Reading a Helical Binder Against a Rhodanese-like Domain

The target is a rhodanese-like domain-containing protein from Thermoprotei; the sequence shown may be just one domain of it.

Target sequence: MLIFYPLDLNNIWCYIMSSYIELWDAREVLDLISKGALIIDVRLEAAYAKEHIPGAINIPLKNLEERIEELPRDKPIIVYCTNVDCETSHMAALKLASLGFKNIYRFRPGVKGWEAQGQPVEKSL

The binder is an 80-residue minibinder, and this is the first working design.

Starting binder sequence: SEEEMIRRRIAELERQIAEVSGQRARQLEKMMGKFEAYMARGGHSEEEEREAQRDFRRFKQLTDRLNELKRQKYELIIRL

Modelled complex:
């Protein structure tokens, strides 16, 4: 029989330190980038090539752990995917937190919400 | 005008976001301070454990409220 146990203090602390911050406003993303944040598109390469947030690098979620050494640990990291319904960026943010990154943001609206807020996109083609 | 009403609602949401964000930040600072104290003395009581669970639930509630307010603001911004 499985019995639910309440979180102890160590587990509460680990949860807090492994969380991420949601961003909804493109202006907040621009502000963080101006302060040195790295922005990562976690979609597949074809989606990234078609349109992405300016300055974003592409690291698909499935490749994130194997490419972790490319990422700075001392700078904010913003992850995003397609739109408000895309869970891929949630999973990417949790993966980064589990790997010890401490300053993680998820831009919830994705590239589609970025465009909807009047911001330009880039293409790789 | 509809645009003026939307902008007024956005301003109201921005005030609410700032208030809840401050509450969340103070709650986190309190929880971190208590955790550091418990680590320094090497333990905590059963009452302190229950207090930590209540503090954690409030932190999650504030976080969820903050994200909901931000979502509401986003939905208005994209209508402009």
């Amino acid at each position: 029989m499985l019995i639910f146990y309440p979180l102890d203090l160590n587990n509460i602390w680990c949860y807090i330190m492994s969380s991420y911050i949601e961003l909804w406003d493109a202006r907040e993303v621009l502000d963080l980038i101006s302060k040195g944040a790295l922005i990562i598109d976690v979609r597949l390469e074809a989606a990234y090539a078609k349109e992405h947030i300016p300055g974003a690098i592409n690291i698909p979620l499935k490749n994130l752990e194997e490419r972790i050494e490319e990422l700075p640990r001392d700078k904010p990291i913003i992850v995003y995917c397609t739109n408000v319904d895309c869970e891929t960026s949630h999973m990417a943010a949790l993966k980064l937190a589990s790997l010890g990154f401490k300053n993680i943001y998820r831009f919830r609206p994705g590239v589609k919400g970025w465009e909807a807020q009047g911001q330009p996109v880039e293409k790789s083609l | 005008s509809e645009e003026e009403m939307i902008r007024r609602r956005i301003a109201e949401l921005e005030r609410q976001i700032a208030e809840v964000s401050g509450q969340r930040a103070r709650q986190l600072e309190k929880m971190m301070g208590k955790f550091e104290a418990y680590m320094a003395r090497g333990g905590h009581s059963e009452e302190e454990e229950r207090e930590a669970q209540r503090d954690f639930r409030r932190f999650k509630q504030l976080t969820d409220r903050l994200n909901e307010l931000k979502r509401q603001k986003y939905e208005l911004i994209i209508r402009l």

Every structure and every outcome here comes from a prediction model; nothing has been measured at the bench.

The starting design lays two helices against the target. From helix 1, binder L28, M32, F35 and Y38 reach the target's I16, W13 and L9. From helix 2, binder F56 sits among target L7, I12 and Y15. Further along, binder K70, R71 and Y74 gather around target W24, and binder K73 pairs its positive charge with target D25 while lying near the like-charged R27. Each variant below alters the working design, which changes only when a variant is predicted to bind better.

1. Two helix 2 residues change together: K73→Y/I77→Y. Binder K73 forms a salt bridge with target D25, and binder I77 only grazes D25, R27 and Q117. Is this variant an improvement over the working design?
Prediction: No, it's a large step backward, and the working design stands. The model settles on no reliable placement, so there are no new contacts to read. Losing the lysine's charge opposite D25 may contribute, but the two substitutions are not separated.

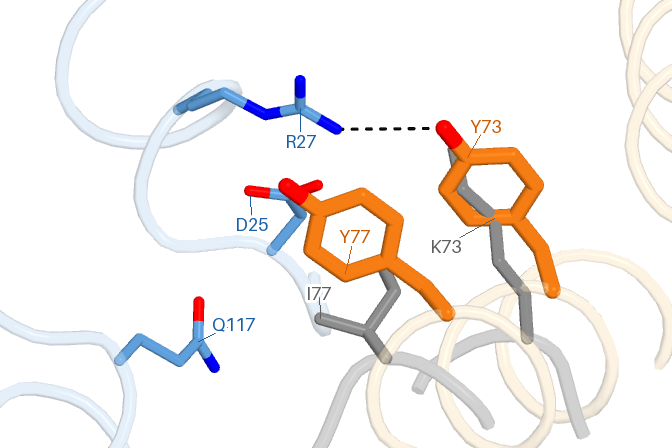
Close-up of I77→Y and K73→Y, old side chains gray and new ones orange, with target D25, R27 and Q117 in blue. Here and below, any dashes link polar atoms that lie close in one sampled model; the description keeps to bonds found in a majority of the models.

2. The substitution is Q61→R, in helix 2, where the binder's glutamine has no steady contact with the target. What is the net effect on binding?
Prediction: A net gain, and Q61→R joins the working design. The new arginine has no steady target contact either, so the interface does not explain the gain. An effect on the binder itself or on its overall charge is possible, but that is a guess.

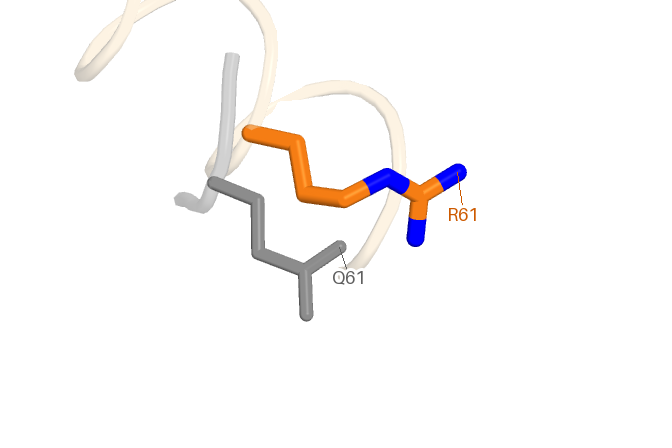
Close-up of Q61→R, with no target residue close enough to be drawn.

3. The substitution is Y74→A, in helix 2. Binder Y74 packs against target W24, P109, G113 and Q117. In what direction, if any, would this move binding?
Prediction: Sharply downward; the working design is kept as it was. No dependable pose emerges. Since this is the only change, the loss belongs to position 74, and the likely reason is size: alanine is too small to fill the space the tyrosine ring occupies.

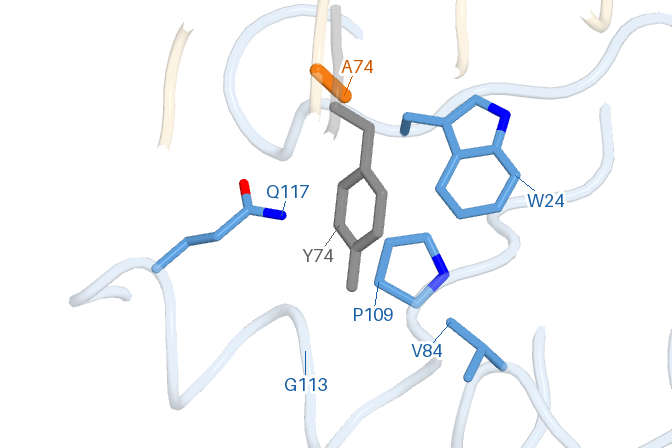
Close-up of Y74→A beside target W24, V84, P109, G113 and Q117.

4. The same position now takes another ring: Y74→F. The binder's tyrosine touches target W24, P109, G113 and Q117, and phenylalanine differs from it only by lacking the hydroxyl. Would you keep this variant or drop it?
Prediction: Either way; binding doesn't shift, and the working design is unchanged. F74 holds all four contacts and adds target V84. The inference is that the aromatic ring matters here and the hydroxyl matters little.

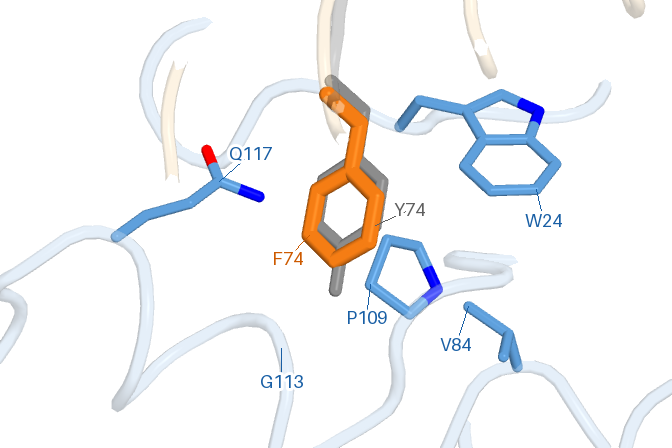
Close-up of Y74→F with target W24, V84, P109, G113 and Q117.

5. In helix 1, the substitution is E14→Q. Binder E14 makes a salt bridge with target R27; glutamine is similar in size but uncharged. What's the verdict?
Prediction: Neutral. Binding is about the same, and the working design stays put. Q14 has no steady contact with the target, so the salt bridge is lost at no visible cost. Perhaps this charge pair adds little to the modelled binding.

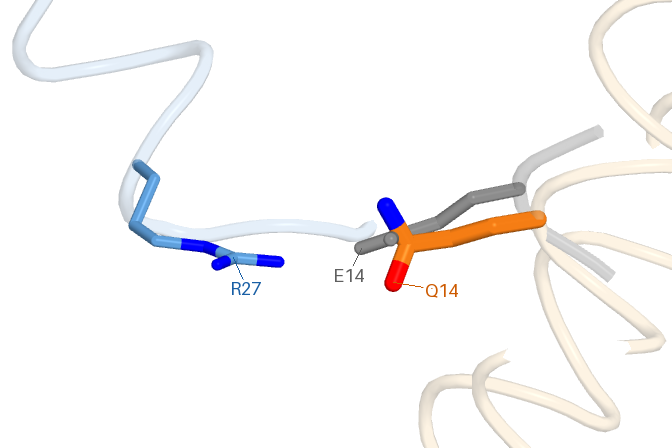
Close-up of E14→Q near target R27.

6. The substitution is L66→E, in helix 2. Binder L66 has no steady contact with the target. Is this variant an improvement over the working design?
Prediction: Yes, an improvement, and L66→E is carried forward. E66 makes no steady contact either, though binder F59 now packs against target Y15. That side effect may not account for the gain; a charged residue may simply suit a position away from the target better than a greasy one.

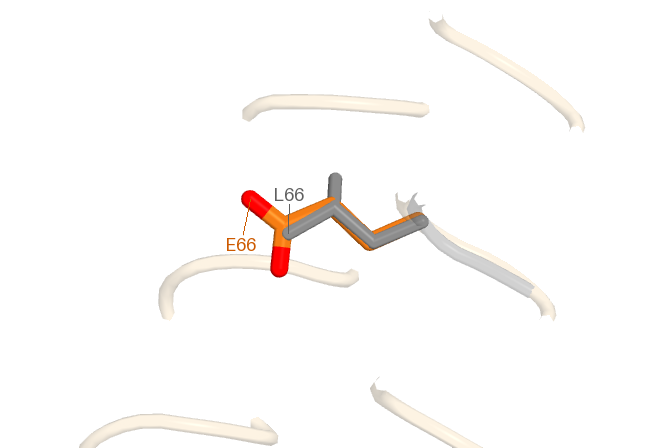
Close-up of L66→E, with no target residue close enough to be drawn.

7. Two helix 2 residues turn hydrophobic: E49→L/K60→L. Binder E49 packs against target P6, while binder K60 only brushes Y15. What is the net effect on binding?
Prediction: A net gain, and both substitutions enter the working design. L49 now packs against target D8 and L9, and L60 against I3 and Y15. Binder F59 gives up its contact with Y15, and K73 is no longer noted close to R27. Leucines probably suit the nonpolar L9 and I3 better than charged chains do, though the pair's shares cannot be divided.

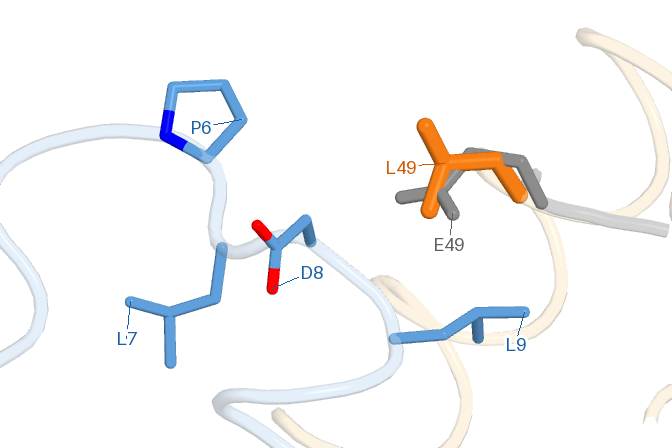
Close-up of E49→L with target P6, L7, D8 and L9.

8. Three substitutions come together: L28→F in helix 1, and R57→L/K70→R in helix 2. Binder L28 packs against target I16, R57 touches nothing steadily, and K70 packs on W24 while its side chain hydrogen-bonds to the backbone of E22. In what direction, if any, does binding move?
Prediction: Downward, so the working design stays. F28 keeps I16 and adds K102; L57 still touches nothing steadily. R70 pairs with target E28 and packs on I21 and L23, but leaves W24 and the E22 backbone. Elsewhere, binder L60 loses Y15, N67 loses E22 and Y74 loses P109. The new charge pair may not repay those losses, and no single substitution can be blamed.

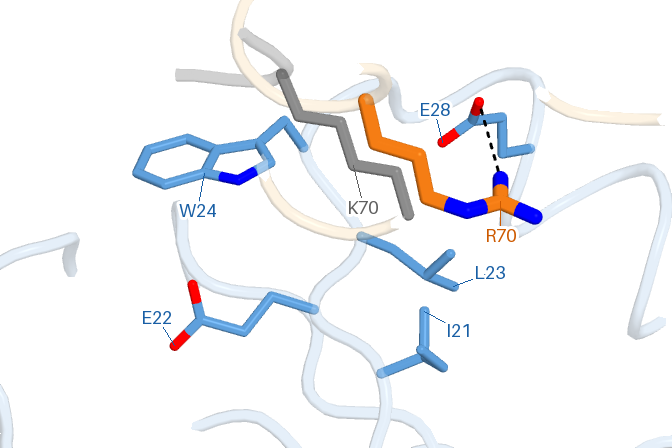
Close-up of K70→R with target I21, E22, L23, W24 and E28.

9. The variant is L49→N/F56→M, both in helix 2. Binder L49 packs on target D8 and L9; binder F56 packs on I3, L7, I12 and Y15. Would you keep it or drop it?
Prediction: Drop it; binding suffers, and the working design holds. N49 keeps only D8. M56 holds I12 and Y15 and gains I16, but loses I3 and L7, while binder A52 picks up L9. Polar asparagine is probably a poor partner for nonpolar L9, though the methionine may share the blame.

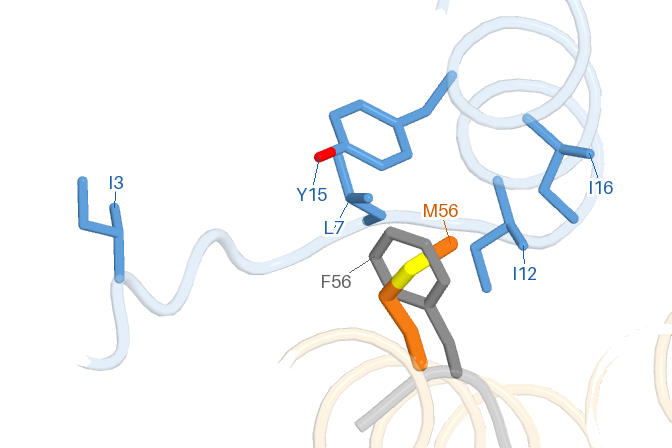
Close-up of F56→M with target I3, L7, I12, Y15 and I16.

10. Now position 56 changes alone: F56→L. The binder's phenylalanine packs on target I3, L7, I12 and Y15. What's the verdict?
Prediction: Neutral. Binding is about the same, and the working design is not replaced. L56 keeps I12 and Y15 but drops I3 and L7. Elsewhere, binder E14 regains its salt bridge with target R27, and K73 again sits near that like charge. Leucine is still sizeable and nonpolar, which may be enough here.

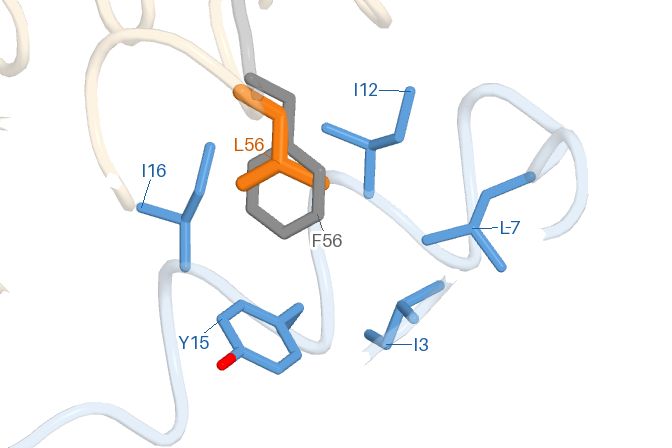
Close-up of F56→L with target I3, L7, I12, Y15 and I16.

11. F56→L returns with company in helix 2: L49→I/F56→L/K70→S. Binder L49 packs on target D8 and L9, F56 on I3, L7, I12 and Y15, and K70 on W24, with a side-chain hydrogen bond to the E22 backbone. Is this variant an improvement over the working design?
Prediction: No, it's a large step backward, and the working design remains. I49 merely grazes D8 and L9, L56 touches I12, Y15 and I16, and S70 keeps W24 but not the E22 bond. Binder Q53 also loses its hydrogen bond to the L7 backbone. As F56→L alone is neutral, suspicion falls on the other two substitutions or on the combination.

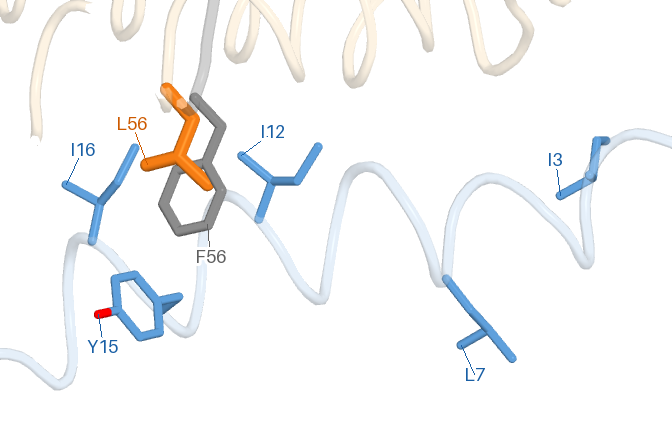
Close-up of F56→L, from the L49→I/F56→L/K70→S variant, with target I3, L7, I12, Y15 and I16.

12. The variant is Q53→R/K73→E, in helix 2. The side chain of binder Q53 hydrogen-bonds to the backbone of target L7, and binder K73 forms a salt bridge with D25. What is the net effect on binding?
Prediction: A large net loss; the working design is retained. R53 still bonds to the L7 backbone, but E73 now faces D25 with the same negative charge, and binder K70 loses its bond to the E22 backbone. Charge repulsion at D25 is the likeliest culprit, though the two substitutions are not tested apart.

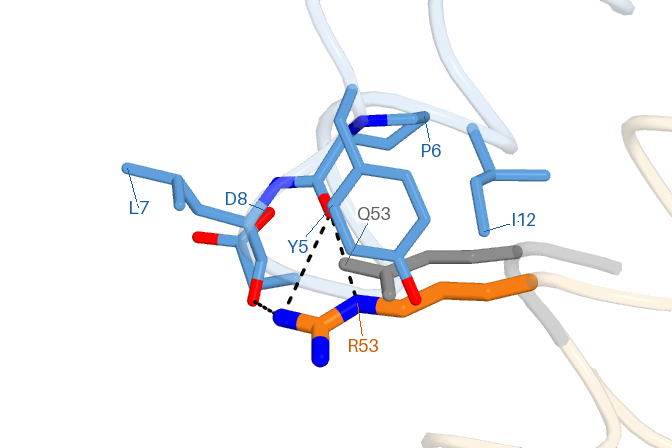
Close-up of Q53→R with target Y5, P6, L7, D8 and I12.

13. The variant is H44→F in the loop with R71→K/K73→F in helix 2. Binder H44 packs on target L9, R71 on W24, and K73 pairs with D25. In what direction, if any, does binding move?
Prediction: Steeply downward, leaving the working design in place. F44 gains ground, packing on target Y5, P6 and L9 with a backbone-to-backbone hydrogen bond to I3. K71 keeps W24, F73 touches D25 without a charge to offer, and binder E14 pairs with R27. Binder L49, however, loses D8 and L9. The missing charge at 73 may outweigh the gains, but three substitutions are entangled.

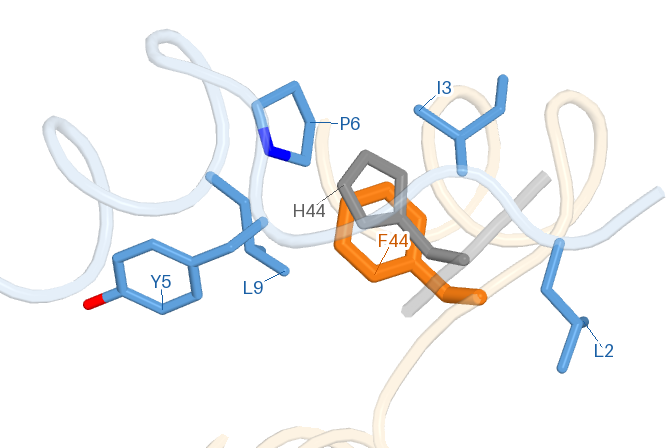
Close-up of H44→F with target L2, I3, Y5, P6 and L9.

14. The variant is F56→I/K73→R, in helix 2. Binder F56 packs on target I3, L7, I12 and Y15, and K73 forms its salt bridge with D25. Would you keep it or drop it?
Prediction: Drop it; binding suffers badly, and the working design carries on. The whole binder shifts. I56 touches only I12 and I16, and R73 sits near like-charged R27 without the D25 pairing. Binder Q53 and K70 lose their bonds to the L7 and E22 backbones, though K70 now pairs with E28. Keeping a positive charge at 73 is evidently not enough in this pose, but either substitution could have caused the shift.

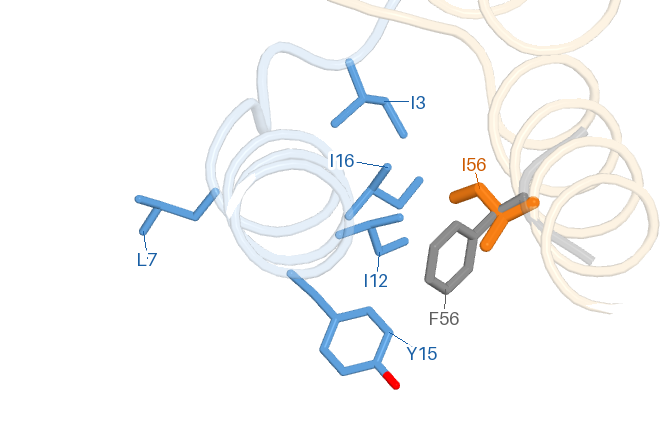
Close-up of F56→I with target I3, L7, I12, Y15 and I16.

15. The variant is L28→T in helix 1 with F59→L/Y74→F in helix 2. Binder L28 packs on target I16, F59 barely reaches Y15, and Y74 packs on W24, P109, G113 and Q117. What's the verdict?
Prediction: Favourable: binding improves, and all three substitutions join the working design. T28 only skims I16, but binder M32 now packs there. L59 lightly meets Y15 and I16, and F74 keeps its partners and adds V84. Since Y74→F alone is neutral in an earlier background, the gain may lie with the other two or with the combination.

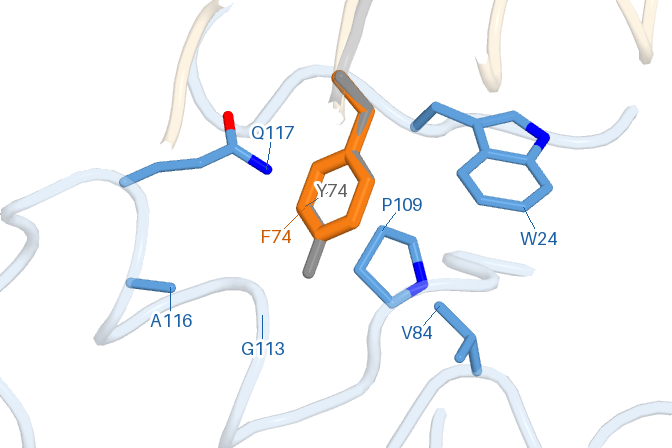
Close-up of Y74→F with target W24, V84, P109, G113, A116 and Q117.

16. The variant is F35→M in helix 1 with L59→R/I77→N in helix 2. Binder F35 packs on target L9, I12 and W13, L59 barely meets Y15 and I16, and I77 packs on Q117. Is it an improvement over the working design?
Prediction: No, it's a large step backward, and the working design is untouched. The model finds no trustworthy pose, so the new contacts are unknown. Swapping an aromatic ring for a flexible chain beside W13 may hurt, but so may the two polar replacements.

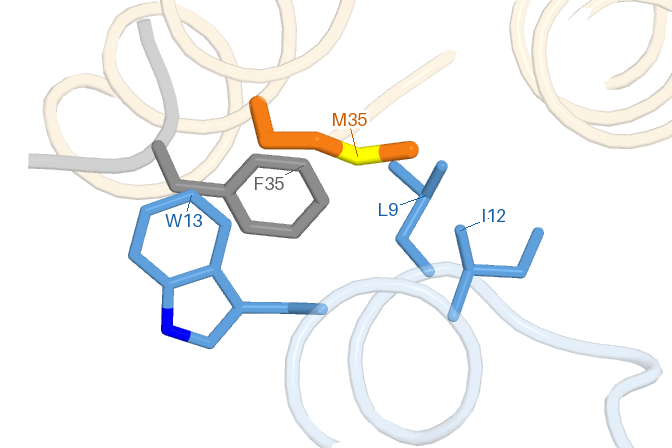
Close-up of F35→M with target L9, I12 and W13.

17. The variant is F56→A/I77→K, in helix 2. Binder F56 packs on target L7, I12 and Y15, and I77 on Q117. What is the net effect on binding?
Prediction: A large net loss, so the working design persists. A56 reaches only P6 and I12. K77 pairs with target D25 but also lies near like-charged R27. Binder M32 loses I16, K70 loses the E22 backbone, and R71 nears like-charged R108. Alanine probably leaves too little bulk at 56, though the lysine's part is unresolved.

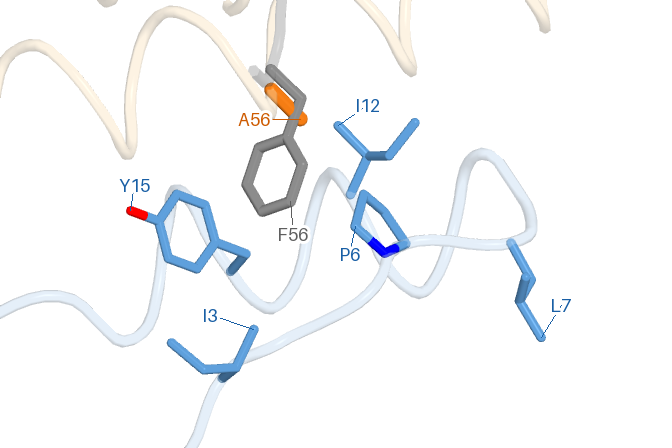
Close-up of F56→A with target I3, P6, L7, I12 and Y15.

18. The substitution is M32→Q, in helix 1. Binder M32 packs on target W13 and I16. In what direction, if any, does binding move?
Prediction: No direction; it stays about level, and the working design is unaltered. Q32 keeps I16 but lets go of W13. Glutamine is close to methionine in length, which may be why the swap is tolerated despite its polarity.

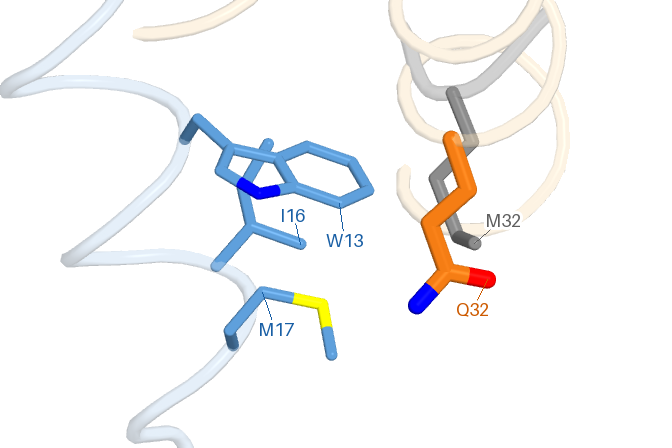
Close-up of M32→Q with target W13, I16 and M17.

19. The variant is E14→D/M32→I in helix 1 with I78→M in helix 2. Binder E14 forms a salt bridge with target R27, M32 packs on W13 and I16, and I78 packs on A116. Would you keep it or drop it?
Prediction: Drop it; binding suffers badly, and the working design stays. The shorter D14 has no steady contact, I32 keeps both partners, and M78 adds Q117. Binder F74 loses G113, and I77 loses Q117. Those losses near the end of helix 2 may matter, but the contacts do not clearly explain so large a drop.

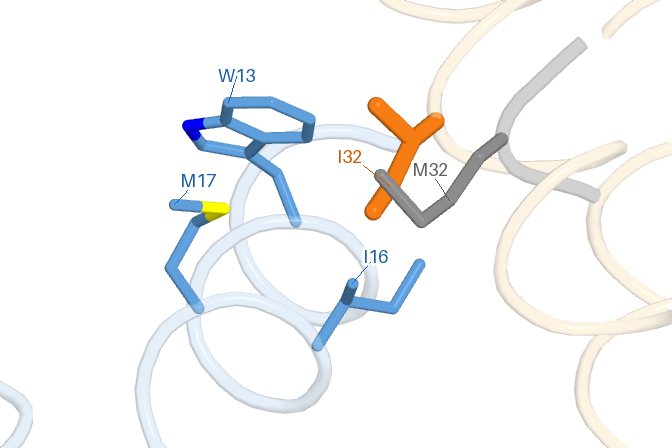
Close-up of M32→I with target W13, I16 and M17.

The best design overall is therefore the one set by L28→T/F59→L/Y74→F, which also carries Q61→R, L66→E and E49→L/K60→L. It is predicted to bind far better than the starting design, with a confidently modelled interface.

Final binder sequence: SEEEMIRRRIAELERQIAEVSGQRARQTEKMMGKFEAYMARGGHSEEELREAQRDFRRLLRLTDRENELKRQKFELIIRL

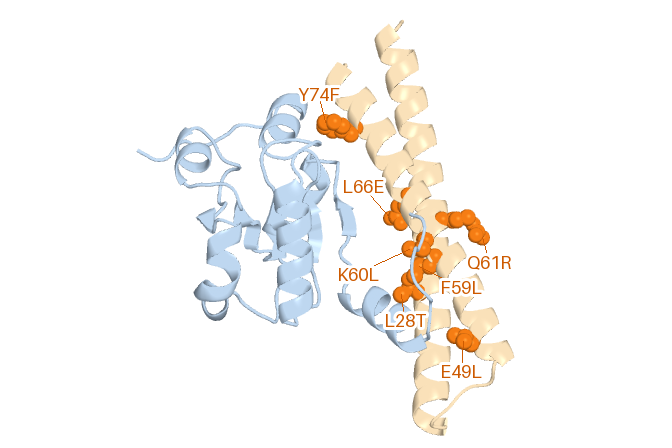
The whole final complex, target pale blue and binder pale orange, with side chains that differ from the start as orange spheres.

What does this target want from a binder? The predictions favor two helices that bring nonpolar bulk to its L9, I12, W13, Y15 and I16, with a few well-placed polar contacts alongside. The clearest lesson is binder position 74: an aromatic ring belongs against target W24, P109, G113 and Q117, with or without a hydroxyl, and alanine is to be avoided. Position 56 wants a large nonpolar side chain; phenylalanine and leucine serve equally well when tested alone, while methionine, isoleucine and alanine appear only in losing combinations. Leucine at 49 and 60 is favored as a pair, and asparagine or isoleucine at 49 comes out worse in mixed company.

Lysine at 73, facing target D25, looks worth keeping: tyrosine, glutamate, phenylalanine and arginine all accompany large losses, though never alone. The same caution covers isoleucine at 77 and phenylalanine at 35, whose replacements fail only alongside others. Lysine at 70, which meets W24 and the E22 backbone, also seems best left in place. Positions 14 and 32 are more forgiving, since glutamine is tolerated at each. Finally, arginine at 61 and glutamate at 66 help without steady target contact, a reminder that residues away from the interface can matter even when the contacts cannot say why.